Biochemist: The target is a redoxin family protein from Pseudomonadota: ATVPQALFSLKTPDNRPASVFLKKDKPTLIKFWASWCPLCLSELGQTEKWAQDAKFSSANLITVASPGFLHEKKDGDFQKWYAGLNYPKLPVVTDNGGTIAQSLNISVYPSWALI

The starting binder is a nanobody, numbered sequentially along its chain: QVQLQESGGGLVQAGGSLRLSCAASGRSSIILIMGWFRQAPGKEREFVAAVNLIFGNTYYADSVKGRFTISRDNAKNTVFLQMNSLKPEDTAVYYCAGTNVMPPGFSASTFDYWGKGTQVTVSS

Modelled complex:
Amino acid sequence: ATVPQALFSLKTPDNRPASVFLKKDKPTLIKFWASWCPLCLSELGQTEKWAQDAKFSSANLITVASPGFLHEKKDGDFQKWYAGLNYPKLPVVTDNGGTIAQSLNISVYPSWALI
Amino acid sequence: QVQLQESGGGLVQAGGSLRLSCAASGRSSIILIMGWFRQAPGKEREFVAAVNLIFGNTYYADSVKGRFTISRDNAKNTVFLQMNSLKPEDTAVYYCAGTNVMPPGFSASTFDYWGKGTQVTVSS
């Protein structure tokens, strides 16, 4: 239960609550990614499309960035960097320090988990 | 909790075929990767095959590639292992296994959910 609770406490890069993306009755499909990961960046557009696709509507599809973890930018710098990207419908939440990634033993990006 | 139930094991002659099934229930909606391991007497549990239930990618151990096929029923949380051209060295208890995280490698230590196993015996 700690991972789902932690997820609901997170915020988007523009400081909205993660609950804008999450329904409690659905499992959550998470893509973990980093700004320094070329494969991750090349996949953001497809992930955005999947997040809008009714085919995946049985789950909350979101992505998690982890400022300050595994060499990711600090929170403020990540927010500035992300604001320059053009993925207006991509669900992104930030987890400062990578607490969720660590609890799921995520050590490689991109990684997927279902919770 | 996640519950995994195997079926379809049995005795078969070498060269024959057998189809195993694994049904997932309980909190099975959190399973991302589902697959099969096997354990022969006196040996460690070894990876056989797996499928990503969201994206459909399949994975096989070298020892079964070309002979075994993993598949899934999209309408059910059920995974199948079609085993063709069976050899006596395929004799083992076959375990259904699952995990909610894409593992870095397919070893028993990277899977969290396990069935009770079903015996497959290939006679010469």

Where do they meet?

Structural biologist: All structures and binding changes here are computed, not measured, and reflect how a model rates each variant's interface. The site is largely hydrophobic, centred on the target's strand from Ser111 to Ile115. The nanobody's CDR3 lies along it, with backbone hydrogen bonds from Met102 to target Trp112 and from Asn100 to target Leu114, whose backbone also bonds to the Asn100 side chain. In CDR1, Leu32 rests on target Trp112. In CDR2, Ile54 meets target Phe56, and Phe55 meets target Trp50 and Trp112.

Biochemist: Does Pro103Ala in CDR3 increase binding, decrease it or leave it unchanged?

Structural biologist: The prediction is a large increase. Proline has no stable contact, and alanine only grazes target Val108, Pro110 and Ser111. Elsewhere, binder Leu32 gains target Leu29 and Leu114, and binder Ile54 also reaches Leu29, so the nanobody may be settling differently. This variant becomes the current lead.

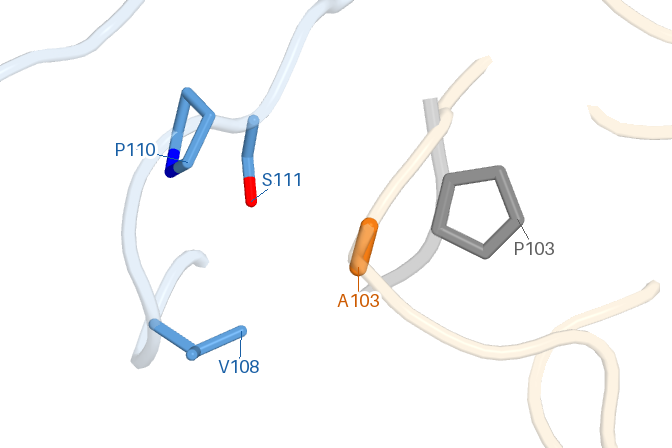
Pro103Ala near target Val108, Pro110 and Ser111, with the old binder laid onto the new pose (old side chain gray, new orange, target blue). The close-ups each come from a single predicted structure, whose polar contacts are dashed; the text follows the consensus of the predictions, so the two can differ.

Biochemist: Any binding penalty from Phe55Tyr in CDR2?

Structural biologist: Yes, a large predicted penalty. Phenylalanine sits among target Leu29, Trp50, Phe56, Leu61 and Trp112. Tyrosine keeps the rest but loses Leu61, and its hydroxyl probably suits this oily pocket poorly.

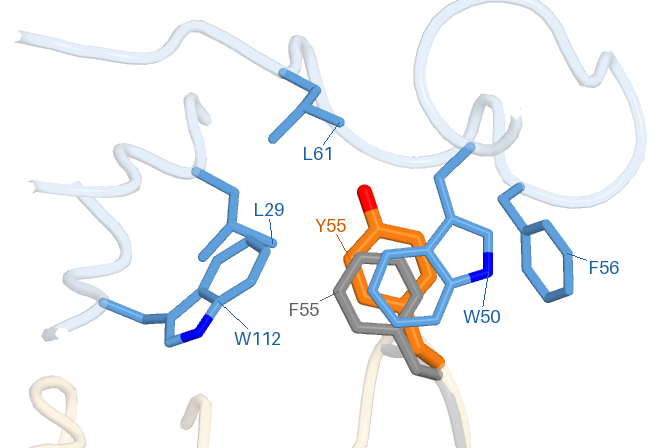
Phe55Tyr with target Leu29, Trp50, Phe56, Leu61 and Trp112.

Biochemist: Up, down or flat for Ile30Met in CDR1?

Structural biologist: Flat, in the model. Isoleucine brushes target Leu114, while methionine lies against Ile115. The added contact brings no evident benefit, so Ile30 stays.

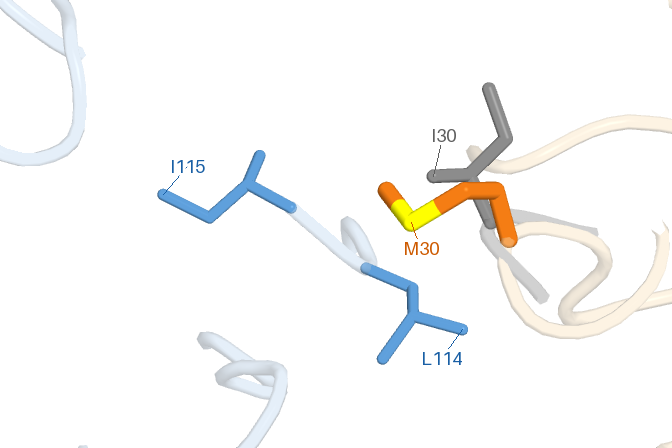
Ile30Met beside target Leu114 and Ile115.

Biochemist: How would Asn100Tyr in CDR3 change engagement with the target?

Structural biologist: It is predicted to weaken it greatly. The backbone pairing with target Leu114 survives, but the side-chain hydrogen bond goes. A new contact between binder Pro104 and target Tyr109 doesn't compensate. The ring may be too bulky so close to the strand.

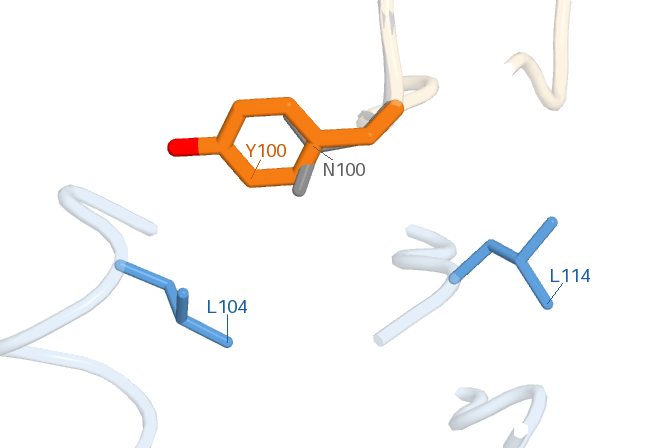
Asn100Tyr with target Leu104 and Leu114.

Biochemist: How would you classify the effect of Leu32Phe in CDR1?

Structural biologist: Predicted binding decreases. Both side chains lie against target Leu29, Trp112 and Leu114, so the contacts don't explain it. Perhaps a rigid ring fits less well than leucine.

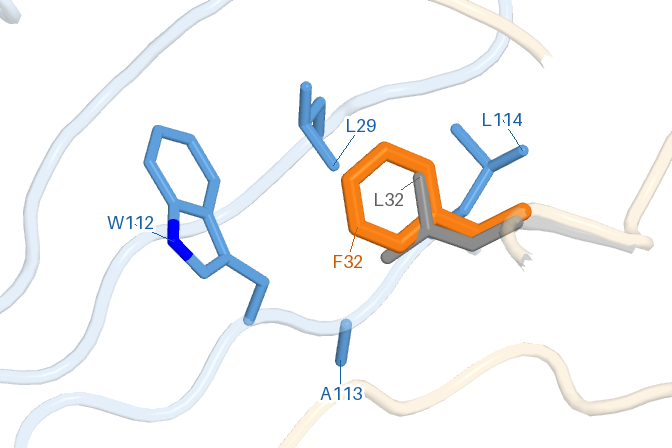
Leu32Phe with target Leu29, Trp112, Ala113 and Leu114.

Biochemist: Is there a penalty for Asn100Arg + Val101Thr in CDR3?

Structural biologist: Yes, the model gives a heavy one. Arginine reproduces asparagine's hydrogen bonds to target Leu114, and threonine, like valine, touches target Ala113. A long charged side chain or a new hydroxyl could be unwelcome on this hydrophobic surface, but their effects can't be separated.

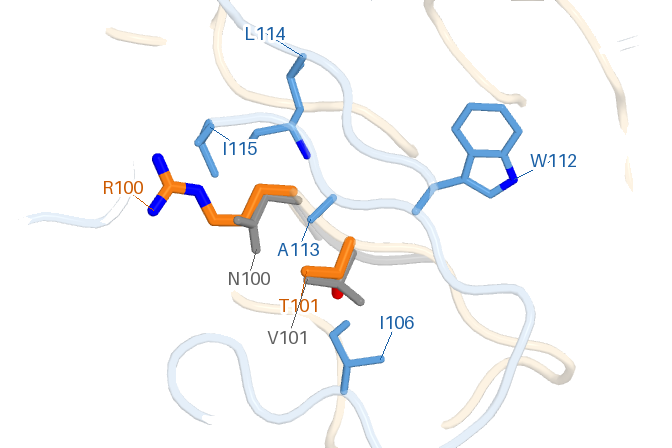
Asn100Arg + Val101Thr with target Ile106 and Trp112 through Ile115.

Biochemist: Which way does Val101Ile move binding?

Structural biologist: Up, by prediction. Isoleucine keeps valine's contact with target Ala113 and extends to target Ile106. The extra carbon probably fills hydrophobic space while preserving the branched shape that suits a strand. It joins Ala103 in the current lead.

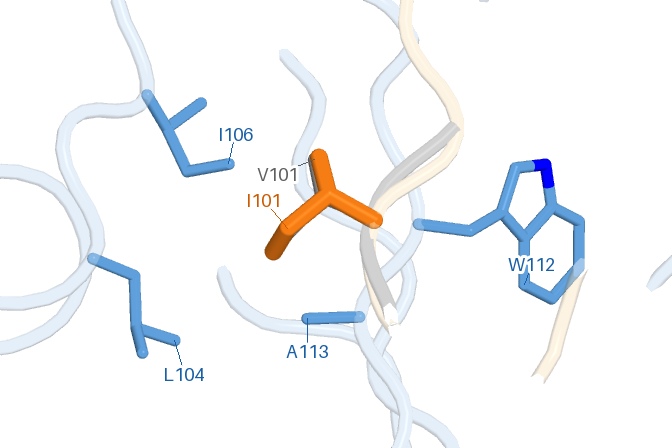
Val101Ile with target Leu104, Ile106, Trp112 and Ala113.

Biochemist: What does Ile31Leu + Pro104Tyr, in CDR1 and CDR3, do to engagement?

Structural biologist: It weakens predicted engagement. Binder residue 31 only skims target Leu114 either way, while tyrosine trades proline's contact with target Val108 for Leu39. That shift looks the likelier cause, though this pair alone can't establish it.

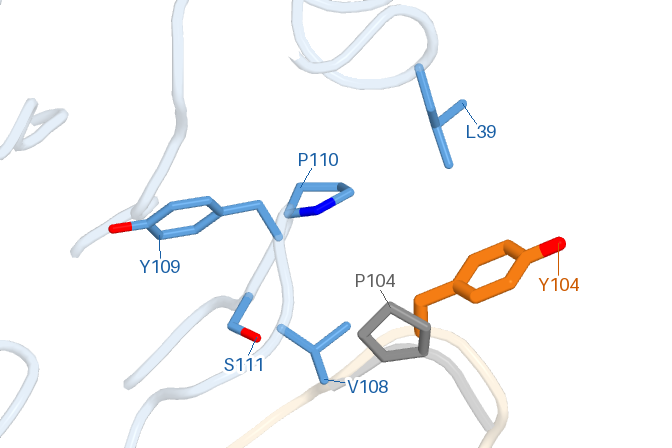
The Pro104Tyr replacement with target Leu39 and Val108 through Ser111.

Biochemist: Is binding increased, decreased or unchanged with Met102Phe in CDR3?

Structural biologist: Decreased, in the model. Phenylalanine retains the backbone bond and packing with target Trp112, but binder Ile101 loses target Ile106 and binder Pro104 loses target Val108. The ring may nudge its neighbours out of place.

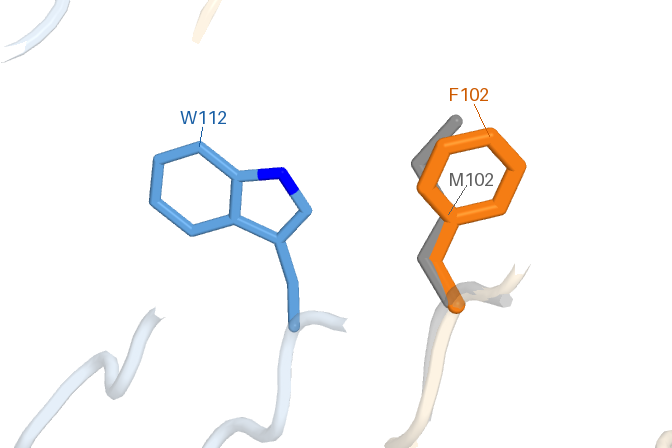
Met102Phe against target Trp112.

Biochemist: Any penalty from Leu32Tyr + Asn100Ile?

Structural biologist: Yes, a severe predicted one. The lead has Leu32 against target Leu29, Trp112 and Leu114, and Asn100 bonded to Leu114. The variant can't be placed reliably on the target, so its contacts are unknown and neither replacement can be singled out.

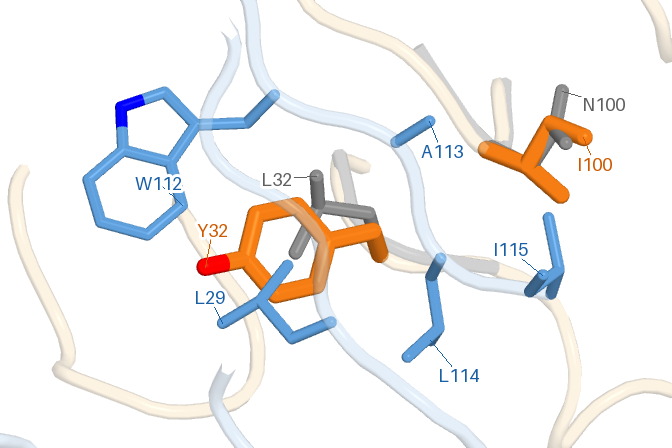
Leu32Tyr + Asn100Ile laid onto the earlier design's pose, with target Leu29 and Trp112 through Ile115.

Biochemist: Is Phe55Arg up, down or flat?

Structural biologist: Sharply down, as computed. Of phenylalanine's pocket partners, arginine retains only target Trp50, and binder Ile54 loses target Leu29. Together with the tyrosine result, this suggests that the pocket disfavors polar groups.

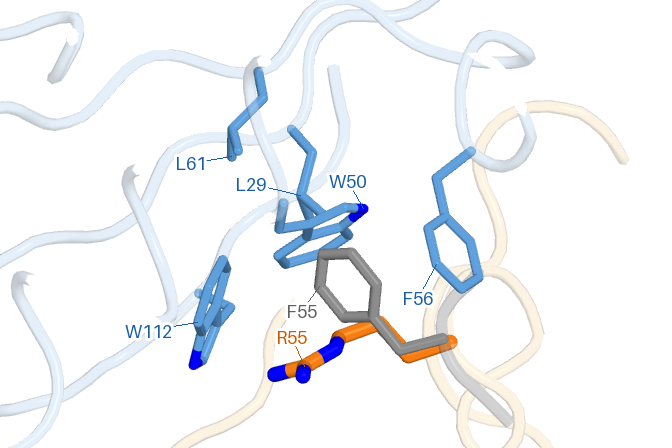
Phe55Arg with target Leu29, Trp50, Phe56, Leu61 and Trp112.

Biochemist: How would Ser29Gln + Ile31Phe in CDR1 alter engagement?

Structural biologist: Predicted engagement is essentially unchanged, so neither is kept. Both positions graze target Leu114 before and after, and glutamine also brushes Pro27 and Ile115. Binder Asn100 loses its side-chain bond to Leu114, so that bond alone probably doesn't explain the preference for asparagine.

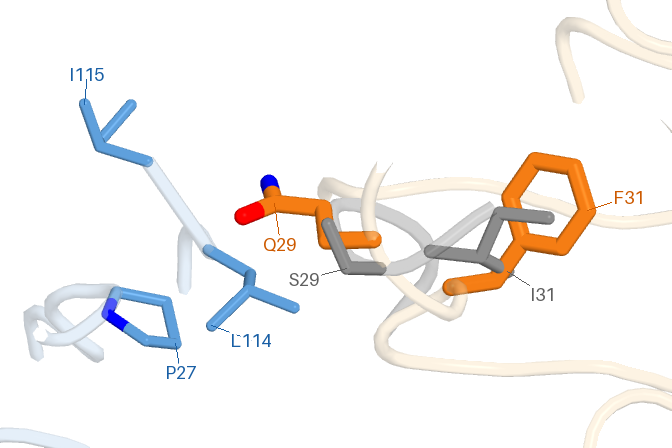
Ser29Gln + Ile31Phe near target Pro27, Leu114 and Ile115.

Biochemist: How do you classify Ser29Asn?

Structural biologist: Unchanged, by prediction. Either small polar side chain makes only glancing contact with target Leu114, as suits a position at the rim. Serine stays.

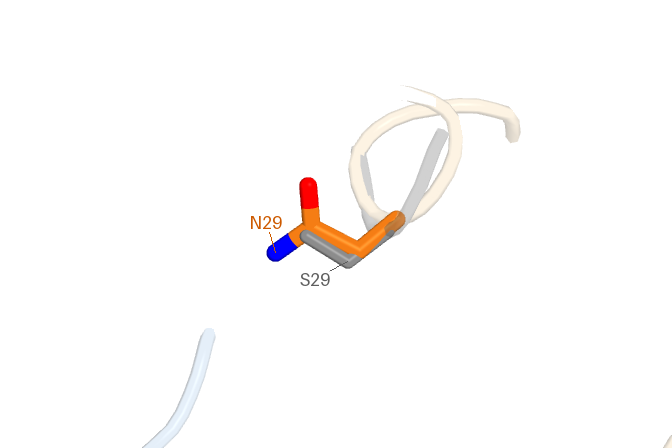
Ser29Asn, with no target residue close enough to be drawn.

Biochemist: Does Pro104Tyr alone carry a penalty?

Structural biologist: Yes, the model predicts one. Tyrosine gives up target Val108 for Leu39 and Pro110. This replacement is therefore enough to lower predicted binding without Ile31Leu. Proline's compact ring may fit better or help shape CDR3.

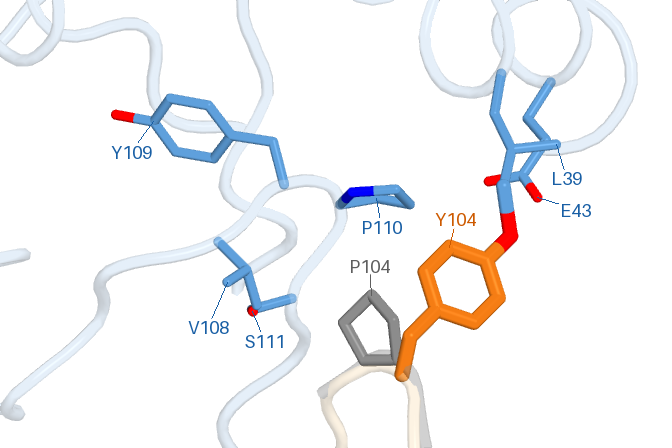
Pro104Tyr with target Leu39, Glu43 and Val108 through Ser111.

Biochemist: Up, down or flat for Met102Gln + Ala103Pro?

Structural biologist: Up, in the model. Glutamine keeps methionine's backbone bond and packing with target Trp112. The restored proline skims target Pro110 and Ser111, dropping alanine's faint touch on Val108. These contacts don't account for the gain. The current lead now has Ile101, Gln102 and Pro103.

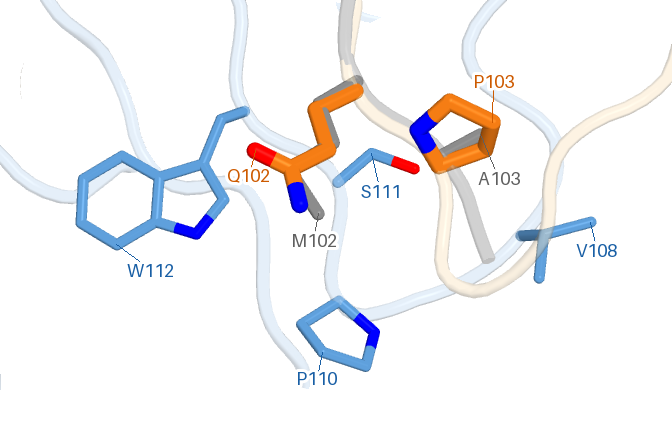
Met102Gln + Ala103Pro with target Val108, Pro110, Ser111 and Trp112.

Biochemist: How would Ile30Arg + Pro103Ala change engagement?

Structural biologist: It leaves predicted engagement about the same. Arginine rests on target Ile115, whereas isoleucine brushes Leu114, and binder residue 103 skims target Pro110 and Ser111 either way. As with methionine, reaching Ile115 shows no benefit, and the lead stands.

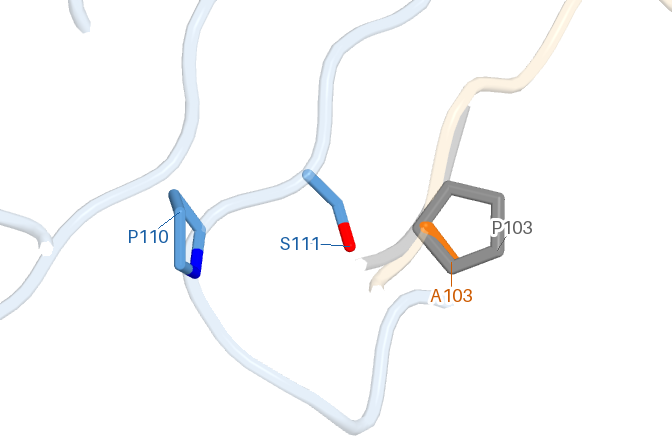
The Pro103Ala replacement in this pair, near target Pro110 and Ser111.

Biochemist: And Pro103Ala alone on this lead: increased, decreased or unchanged?

Structural biologist: Unchanged, as computed, so proline stays. Alanine adds only a light touch on target Val108 to those on Pro110 and Ser111. Since either residue serves here, the preceding gain most likely comes from Gln102. Alanine's early advantage evidently depends on the surrounding sequence.

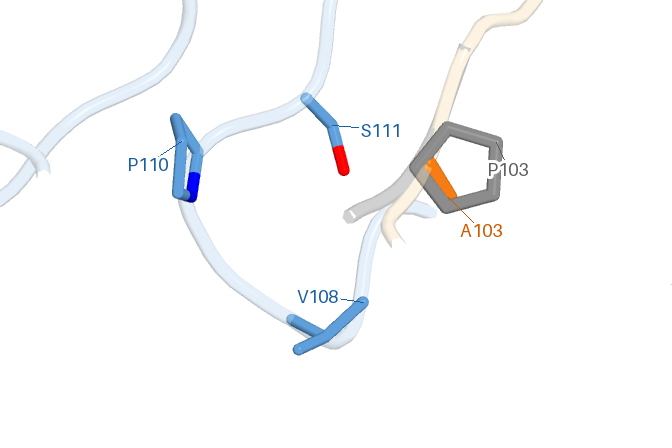
Pro103Ala near target Val108, Pro110 and Ser111.

Biochemist: Which design comes out best overall?

Structural biologist: The one carrying Val101Ile + Met102Gln, with a confidently modelled interface and far better predicted binding than the start: QVQLQESGGGLVQAGGSLRLSCAASGRSSIILIMGWFRQAPGKEREFVAAVNLIFGNTYYADSVKGRFTISRDNAKNTVFLQMNSLKPEDTAVYYCAGTNIQPPGFSASTFDYWGKGTQVTVSS

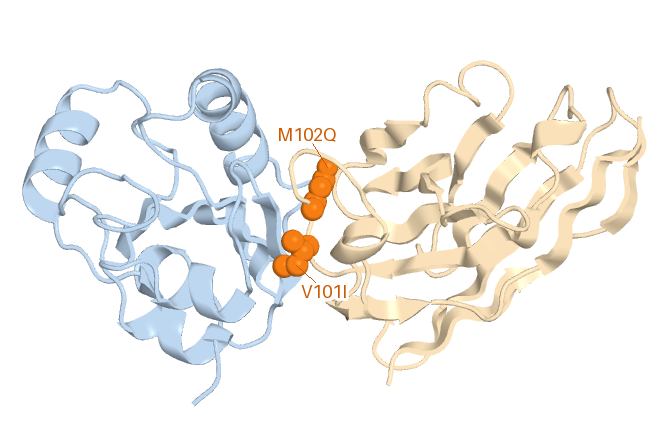
The final complex, target pale blue and binder pale orange, with side chains that differ from the start as orange spheres.

Biochemist: So what does this target want from a binder?

Structural biologist: The predictions favor a CDR3 whose backbone pairs with target Trp112 and Leu114, flanked by closely fitted hydrophobic side chains. In that loop they favor compact Asn100, Ile101 reaching target Ile106 and Ala113, Gln102 along target Trp112, and Pro104 against target Val108 and Pro110. From the other loops, they favor Phe55 in the pocket lined by target Leu29, Trp50, Phe56, Leu61 and Trp112, with Ile54 beside it and aliphatic Leu32 on target Leu29, Trp112 and Leu114.

Binder positions 29 to 31 look tolerant, and 103 accepts proline or alanine once Ile101 and Gln102 are present. The predictions argue against a hydroxyl or charge at binder position 55, and against aromatic rings at 32, 100, 102 and 104.